User: An exposed phenylalanine sits at one end of a mostly helical, hydrophobic site on inosine-5'-monophosphate dehydrogenase from Methanocella. How does this 74-residue minibinder meet that site?

Target: MKIKDIMTKEIACVDASSTAADAAKKMKDQNVGTVMIIDQNQLKGMVTDRAITTKAVAENKDPRSLPVTDIMTKDVIGCSEEDDVFDALKTMGENKVRRLPVVNDRDQLVGVISMADIAGQMRSGIDSMFDEMSKATR

Starting binder: SNGNFTEEEIIIEIALALLRHGDRIIPGKPFDKEKLKKEIFEELKEKGIEVDEKKKDILFNFIVREVEEAMAAQ

Folding the sequences together gives this model.
């Protein structure tokens, strides 16, 4: 099963020209602790609420004028939409994250995949096996 | 007792355990499924996850099949 078949296409993101305050507002509005940074749909990095706290607030910088590119992480752990869901799950396990950004072959951000998305798909298949087994044991 | 683990959490833990043992899963070649199943559920038990015996077989057989199919497609 490919990631593109089950990924969530709604992504919490801001443009690379945005400020730390813009990122914090996106986090608040979508109830997330991480937003992706994009430029012309290409994934450029990510910023966390911890990064805003430690790199802006704790350093007495005004988040309203601080560019997200000054505080973002550039080496984002992600996956390709053409990858298998188990490749994504392995990456999540190894890096102790529950979500990954998904990119296409042009490094454009196209979605997000989570452990919950994968588990939901597997649970549907397992529930069908339980139903078929109940019929067979009659 | 399962300590408030959901069915989805149990599925993910089995899948992650299988992926850690992925070198033992070779599509089209026999491997000792019963030994691997026992090891995986002992690892889950160490995390406080206990699964009844009927569910162990169903969950393991489904998830190992999905992992085998994914590895064969690569």
């Amino acid at each position: 099963m490919k990631i593109k078949d089950i990924m969530t296409k709604e992504i919490a993101c801001v443009d690379a020209s945005s400020t730390a305050a813009d990122a914090a507002k996106k986090m608040k509005d979508q109830n997330v602790g991480t937003v992706m940074i994009i430029d012309q749909n290409q994934l450029k990095g990510m910023v966390t609420d911890r990064a805003i706290t430690t790199k802006a607030v704790a350093e007495n910088k005004d988040p309203r004028s601080l560019p997200v590119t000054d505080i973002m992480t550039k080496d984002v752990i992600g996956c390709s939409e053409e990858d298998d869901v188990f490749d994504a799950l392995k990456t999540m396990g190894e890096n102790k994250v529950r979500r990954l950004p998904v990119v296409n072959d042009r490094d454009q951000l196209v979605g997000v995949i989570s452990m919950a998305d994968i588990a939901g798909q597997m649970r549907s298949g397992i529930d069908s096996m339980f139903d078929e087994m109940s019929k067979a044991t009659r | 007792s399962n300590g408030n683990f959901t069915e989805e959490e149990i599925i993910i833990e089995i899948a992650l355990a299988l992926l850690r043992h992925g070198d033992r899963i070779i599509p089209g070649k026999p491997f000792d499924k019963e030994k691997l199943k026992k090891e995986i559920f002992e690892e889950l038990k160490e995390k406080g996850i206990e699964v009844d015996e009927k569910k162990k077989d169903i969950l393991f057989n489904f998830i190992v099949r999905e992992v085998e199919e994914a590895m064969a497609a690569q």

Reply: The complexes are computer models, and every binding outcome is predicted from them rather than measured. The binder's first helix lays Ile11, Ile12, Leu16 and Leu19 across a target surface that includes that phenylalanine, Phe86, along with Leu89, Met122 and Ile126. Its third helix runs alongside, from target Phe130 back to Phe86. Each variant is made from, and compared with, the best design so far, called the template.

User: Does changing binder Leu19 to Glu and Ala70 to Asn improve binding, or is it a liability?

Reply: It's predicted to be a large liability. Leu19 rests against target Phe86, Leu89 and Lys90, while Ala70 only grazes target Asp84 and Phe86. The variant has no reliable placement. A charge on that hydrophobic patch is a plausible cause, but the two mutations cannot be separated.

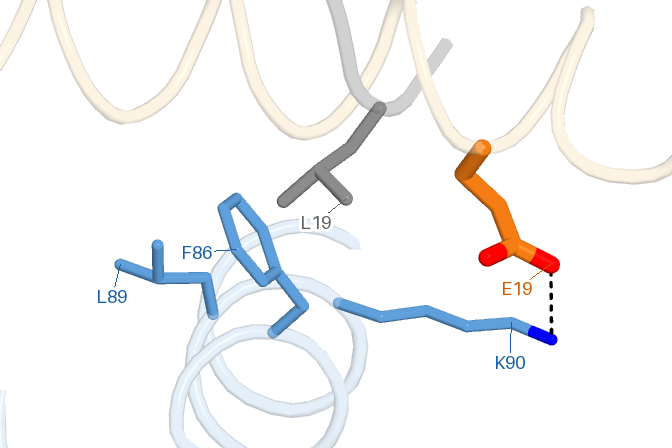
Binder Leu19 to Glu, with the old side chain gray, the new one orange, and target Phe86, Leu89 and Lys90 blue. Here and below, any dashes link polar atoms that lie close in one sampled model; the description keeps to bonds found in a majority of the models.

User: Would binder Ala15 to Lys be a gain or a loss for binding?

Reply: A large predicted loss. Ala15 lightly brushes target Phe86, Leu89 and Met122, and with lysine the binder no longer docks convincingly. A long, charged side chain probably fits poorly in this nonpolar space.

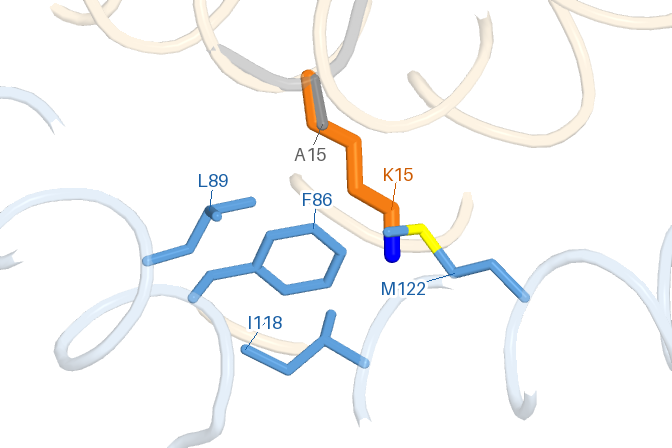
Binder Ala15 to Lys, overlaid on the template's pose, with target Phe86, Leu89, Ile118 and Met122.

User: How is the thermodynamic favourability of binding affected by binder Ala15 to Leu?

Reply: It goes down sharply in the prediction. Leucine suits the chemistry of alanine's neighbours, yet no dependable complex forms. Since lysine also fares badly, the likely limit is room.

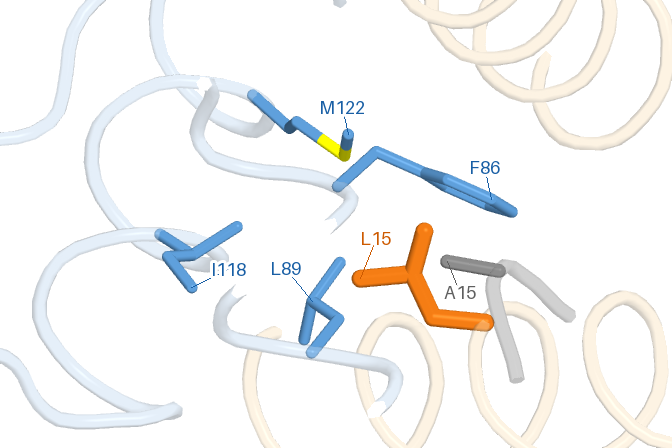
Binder Ala15 to Leu, with target Phe86, Leu89, Ile118 and Met122.

User: Can you help me understand how binder Leu16 to Phe affects recognition of the target?

Reply: Predicted recognition suffers. Leu16 lies against target Leu89, whereas the variant's placement is uncertain. A broad, rigid ring may fit there less well than leucine's branched tip.

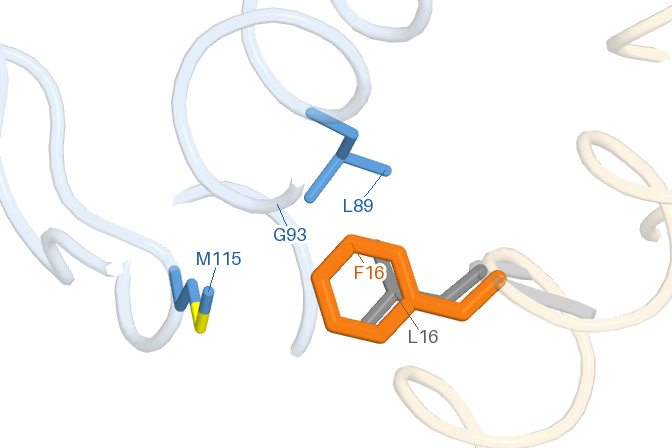
Binder Leu16 to Phe, with target Leu89, Gly93 and Met115.

User: Should the binder's Leu16 to Asn variant bind worse than the template?

Reply: Yes, it is expected to bind far worse, and the model finds no clear docking arrangement. Shorter and polar, asparagine presumably cannot replace leucine's hydrophobic contact with target Leu89.

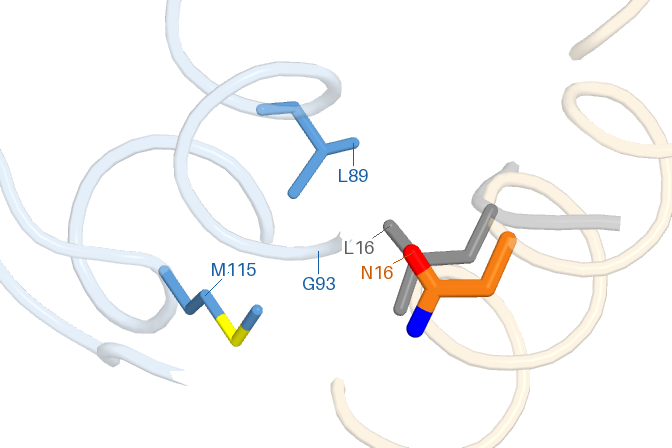
Binder Leu16 to Asn, overlaid on the template's pose, with target Leu89, Gly93 and Met115.

User: Does binder Glu8 to Asp improve binding, or is it a liability?

Reply: It improves predicted binding. Glu8, early in the first helix, touches target Ala119 and Arg123. Aspartate keeps the Ala119 contact and forms a salt bridge with Arg123, while binder Ile63 gains contact with target Met122. Being one carbon shorter seems to position the same negative charge better. This variant becomes the template.

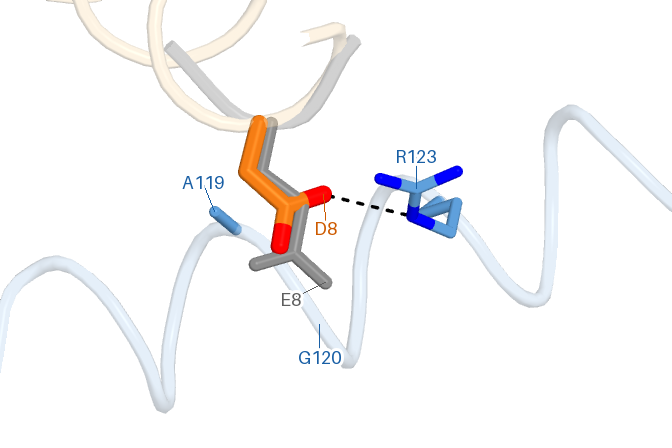
Binder Glu8 to Asp, with target Ala119, Gly120 and Arg123.

User: Would binder Ile11 to Gln be a gain or a loss?

Reply: A large loss in computed binding. Ile11 nestles among target Met122, Arg123 and Ile126, and glutamine leaves the binder without a trustworthy position. Burying a polar amide at the centre of the interface is probably costly.

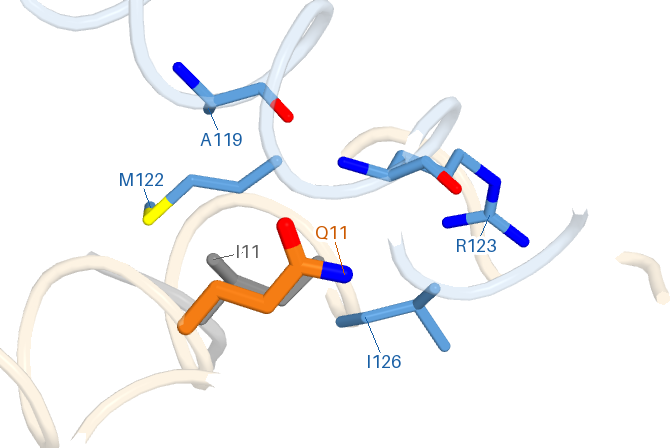
Binder Ile11 to Gln, with target Ala119, Met122, Arg123 and Ile126.

User: What happens to the favourability of binding with binder Glu66 to Ile?

Reply: It is predicted to fall steeply. Glu66, on the third helix, leans against target Phe86, and the variant has no well-defined complex. Glutamate may offer the ring its flexible carbon chain while keeping its charge in water, an arrangement isoleucine cannot copy.

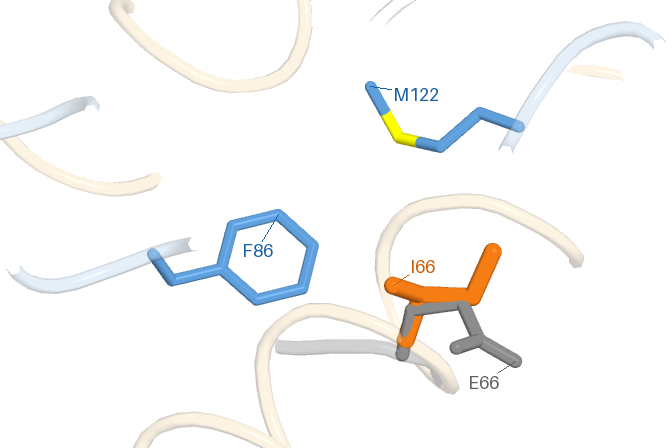
Binder Glu66 to Ile, overlaid on the template's pose, with target Phe86 and Met122.

User: I wonder how binder Leu59 to Trp together with Glu66 to Phe affects recognition.

Reply: Modelled recognition suffers greatly. Tryptophan touches target Ile126, as leucine does. Phenylalanine keeps glutamate's contact with target Phe86 and also reaches target Met1 and Met122. These contacts don't explain the drop, and neither mutation can be blamed alone.

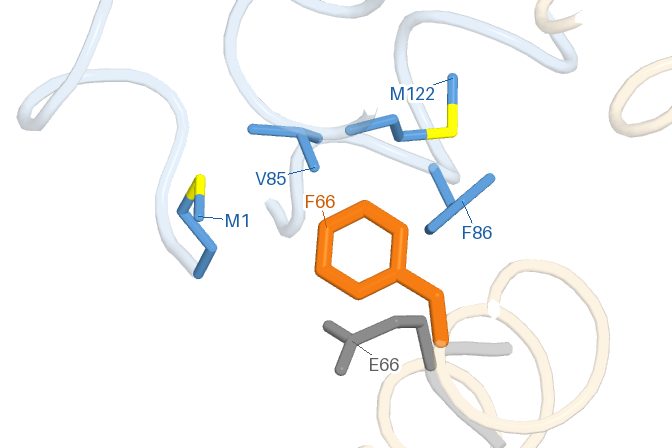
Binder Glu66 to Phe, with target Met1, Val85, Phe86 and Met122.

User: Should the binder's Asp8 to Met variant bind worse than the template?

Reply: Yes, far worse by prediction. Asp8 touches target Ala119 and pairs with target Arg123, but with methionine the docking becomes unreliable. Losing the charge needed for the salt bridge is the likely reason.

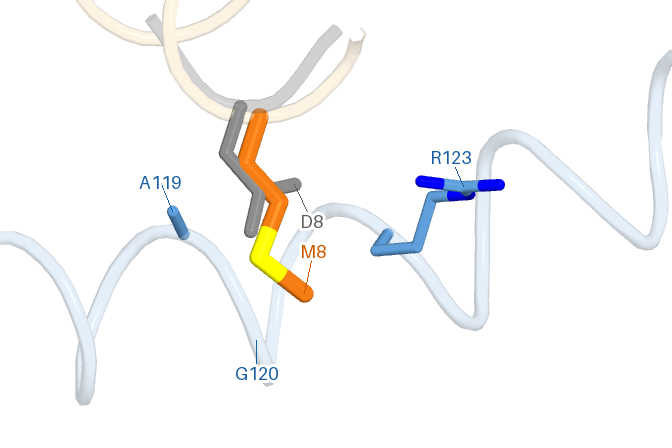
Binder Asp8 to Met, with target Ala119, Gly120 and Arg123.

User: Does binder Leu16 to Ala improve binding, or is it a liability?

Reply: It's a serious predicted liability. In this template Leu16 reaches target Leu89 and Met115, and the variant finds no secure placement. Alanine is nonpolar but probably too short to span the gap.

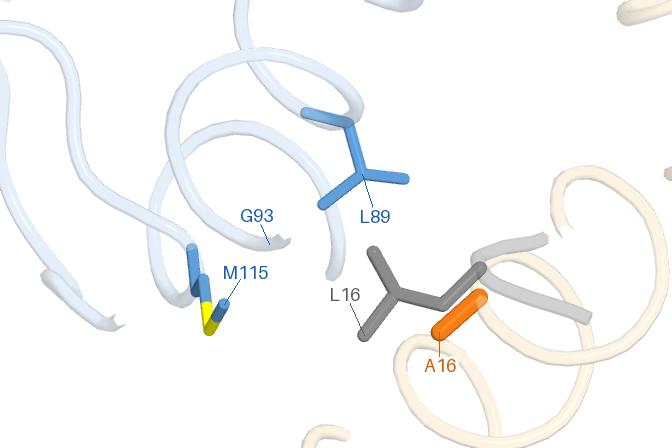
Binder Leu16 to Ala, with target Leu89, Gly93 and Met115.

User: Would binder Glu7 to Leu be a gain or a loss for binding?

Reply: A predicted gain. Glu7 touches target Arg123 but sits near the like charge of target Asp127. Leucine keeps the Arg123 contact and adds target Phe130. Binder Lys55 and Leu59 also gain contact with Phe130, and binder Ile63 with target Ile126. Relief of repulsion and wider hydrophobic packing may both contribute. Leu7 joins Asp8 in the template.

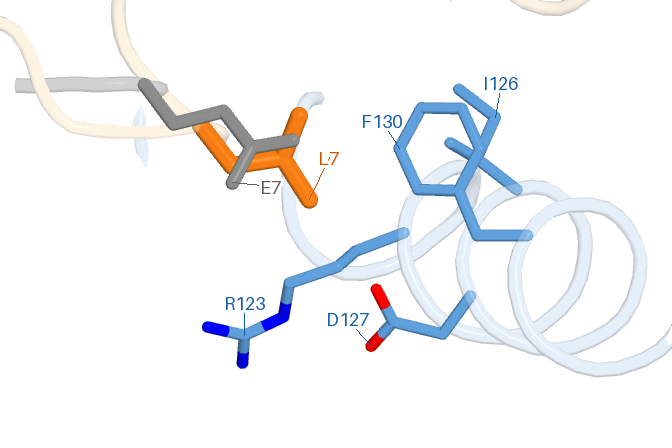
Binder Glu7 to Leu, with target Arg123, Ile126, Asp127 and Phe130.

User: How is the favourability of binding affected by binder Ile11 to Val?

Reply: It goes down a long way in the model. Isoleucine reaches target Ala119, Met122, Arg123 and Ile126, while valine retains only Met122 and Ile126. Binder Ile63 also loses those two partners, and binder Glu66 loses Met122. Removing a single carbon appears to loosen the packing of both helices.

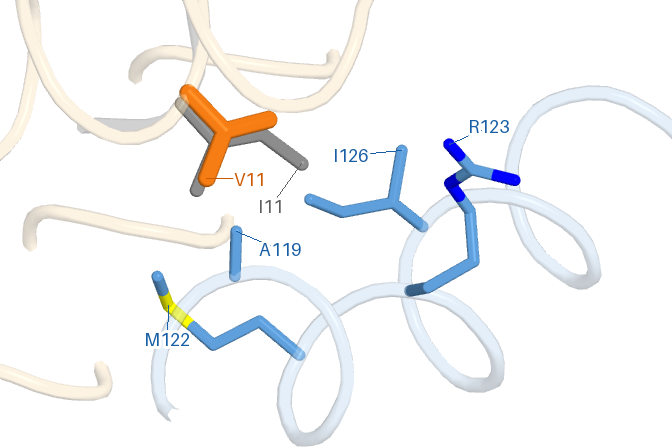
Binder Ile11 to Val, with target Ala119, Met122, Arg123 and Ile126.

User: What effect does binder Lys55 to Phe plus Glu66 to Val have on recognition?

Reply: Recognition is expected to suffer badly. Lys55 lies along target Phe130 and Met133, and Glu66 along target Phe86 and Met122, but the variant cannot be placed with confidence. This fits the other hydrophobic replacements of Glu66, although either mutation could be responsible.

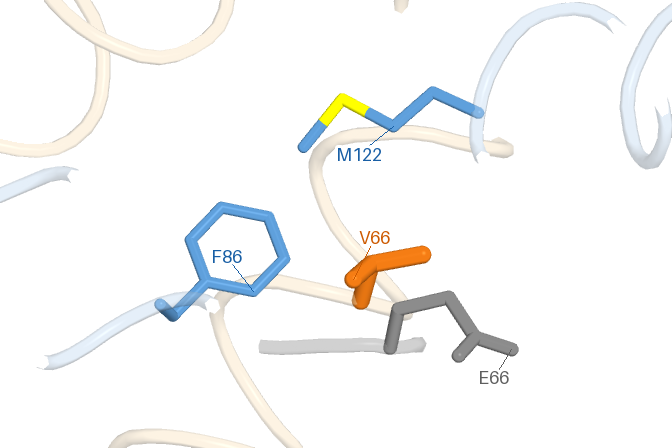
Binder Glu66 to Val, with target Phe86 and Met122.

User: Should a binder with Phe62 to Tyr and Glu68 to Arg bind worse than the template?

Reply: No, it is predicted to bind better. Tyrosine covers target Met122, Gly125, Ile126 and Met129, just as phenylalanine does, and binder position 68 makes no lasting target contact before or after. The contacts therefore leave the gain unexplained, and neither mutation earns separate credit. Both enter the template.

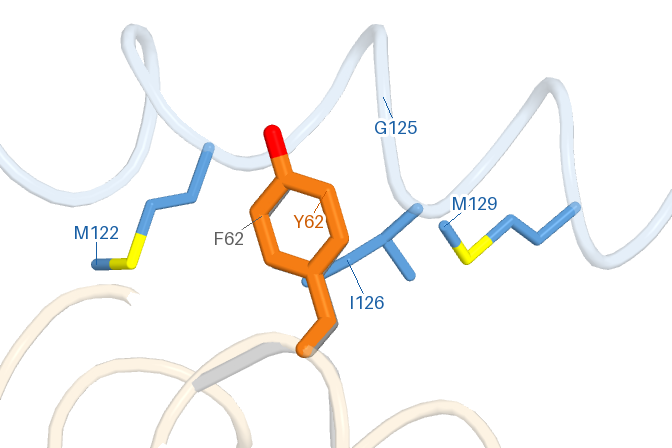
Binder Phe62 to Tyr, with target Met122, Gly125, Ile126 and Met129.

User: Does binder Ile12 to Met with Gln74 to Tyr improve binding, or is it a liability?

Reply: It's a major liability in the prediction. Ile12 fits among target Leu89, Met115, Ile118 and Ala119, and Gln74, at the binder's tail, hydrogen bonds to target Asp87. The variant has no convincing bound position. Disturbed packing, a lost hydrogen bond or both could account for that.

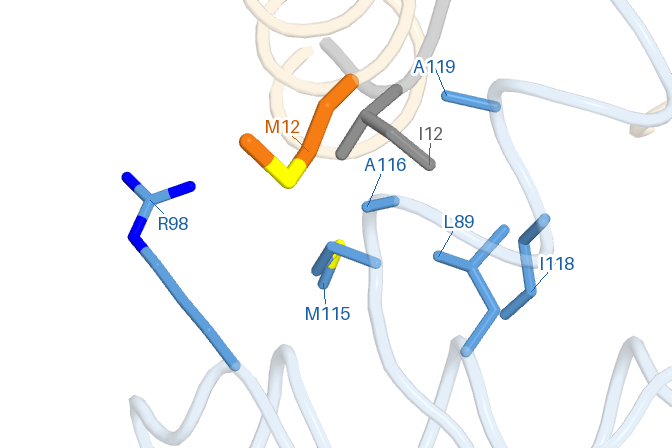
Binder Ile12 to Met, with target Leu89, Arg98, Met115, Ala116, Ile118 and Ala119.

User: Would binder Leu16 to Glu be a gain or a loss?

Reply: A large loss in predicted binding. Glutamate still touches target Leu89, but presumably pays for bringing a charge against a hydrophobic side chain. Keeping a contact does not guarantee keeping its value.

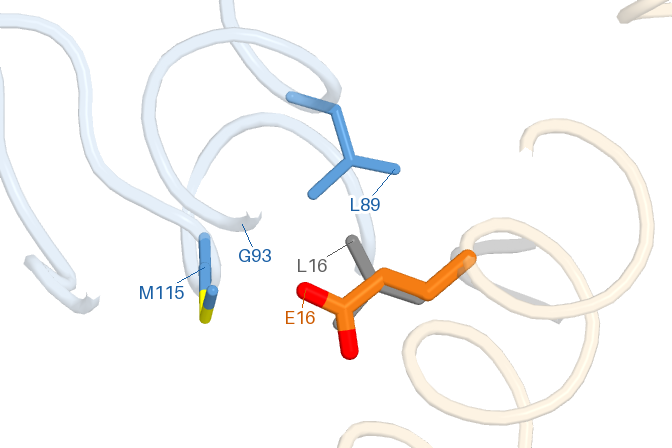
Binder Leu16 to Glu, with target Leu89, Gly93 and Met115.

User: Which design comes out best overall?

Reply: The binder carrying Glu7 to Leu, Glu8 to Asp, Phe62 to Tyr and Glu68 to Arg. It is predicted to bind far better than the start, with a confidently modelled interface.

Its sequence is: SNGNFTLDEIIIEIALALLRHGDRIIPGKPFDKEKLKKEIFEELKEKGIEVDEKKKDILFNYIVREVREAMAAQ

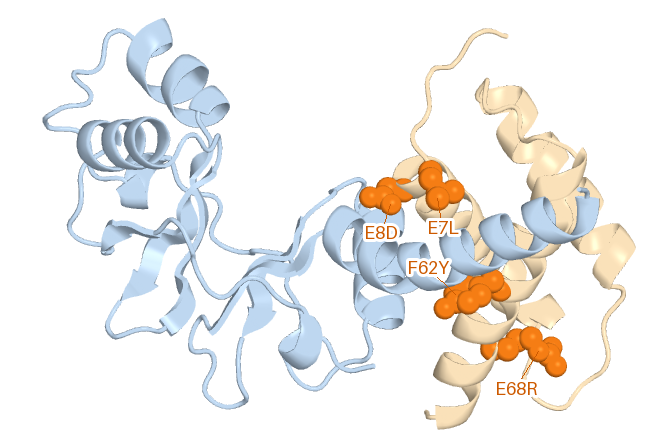
The final complex, with the target pale blue, the binder pale orange, and side chains that differ from the start as orange spheres.

User: What does this target want from a binder?

Reply: The predictions favour closely fitted hydrophobic side chains with polar partners at the edges. On the binder's first helix, that means isoleucine at 11, leucine at 16 and a small alanine at 15. Aspartate at 8 pairs with target Arg123, and leucine at 7 reaches target Phe130. Binder Ile12 and Leu19 complete this face, though each is changed only alongside another mutation.

On the binder's third helix, Ile58, Leu59, Ile63 and an aromatic ring at 62 cover the target helix from Met122 to Met133, with Tyr62 favoured in combination with binder Arg68. The best model also keeps binder Glu66 against target Phe86 and binder Gln74 bonded to target Asp87.

The predictions argue against bulk at binder position 15, smaller or polar residues at 11 and 16, a ring at 16, negative charge at 7 and loss of the charge at 8. They also disfavour every hydrophobic replacement tried at 66, so a nonpolar neighbour alone is not reason enough to remove a charged side chain.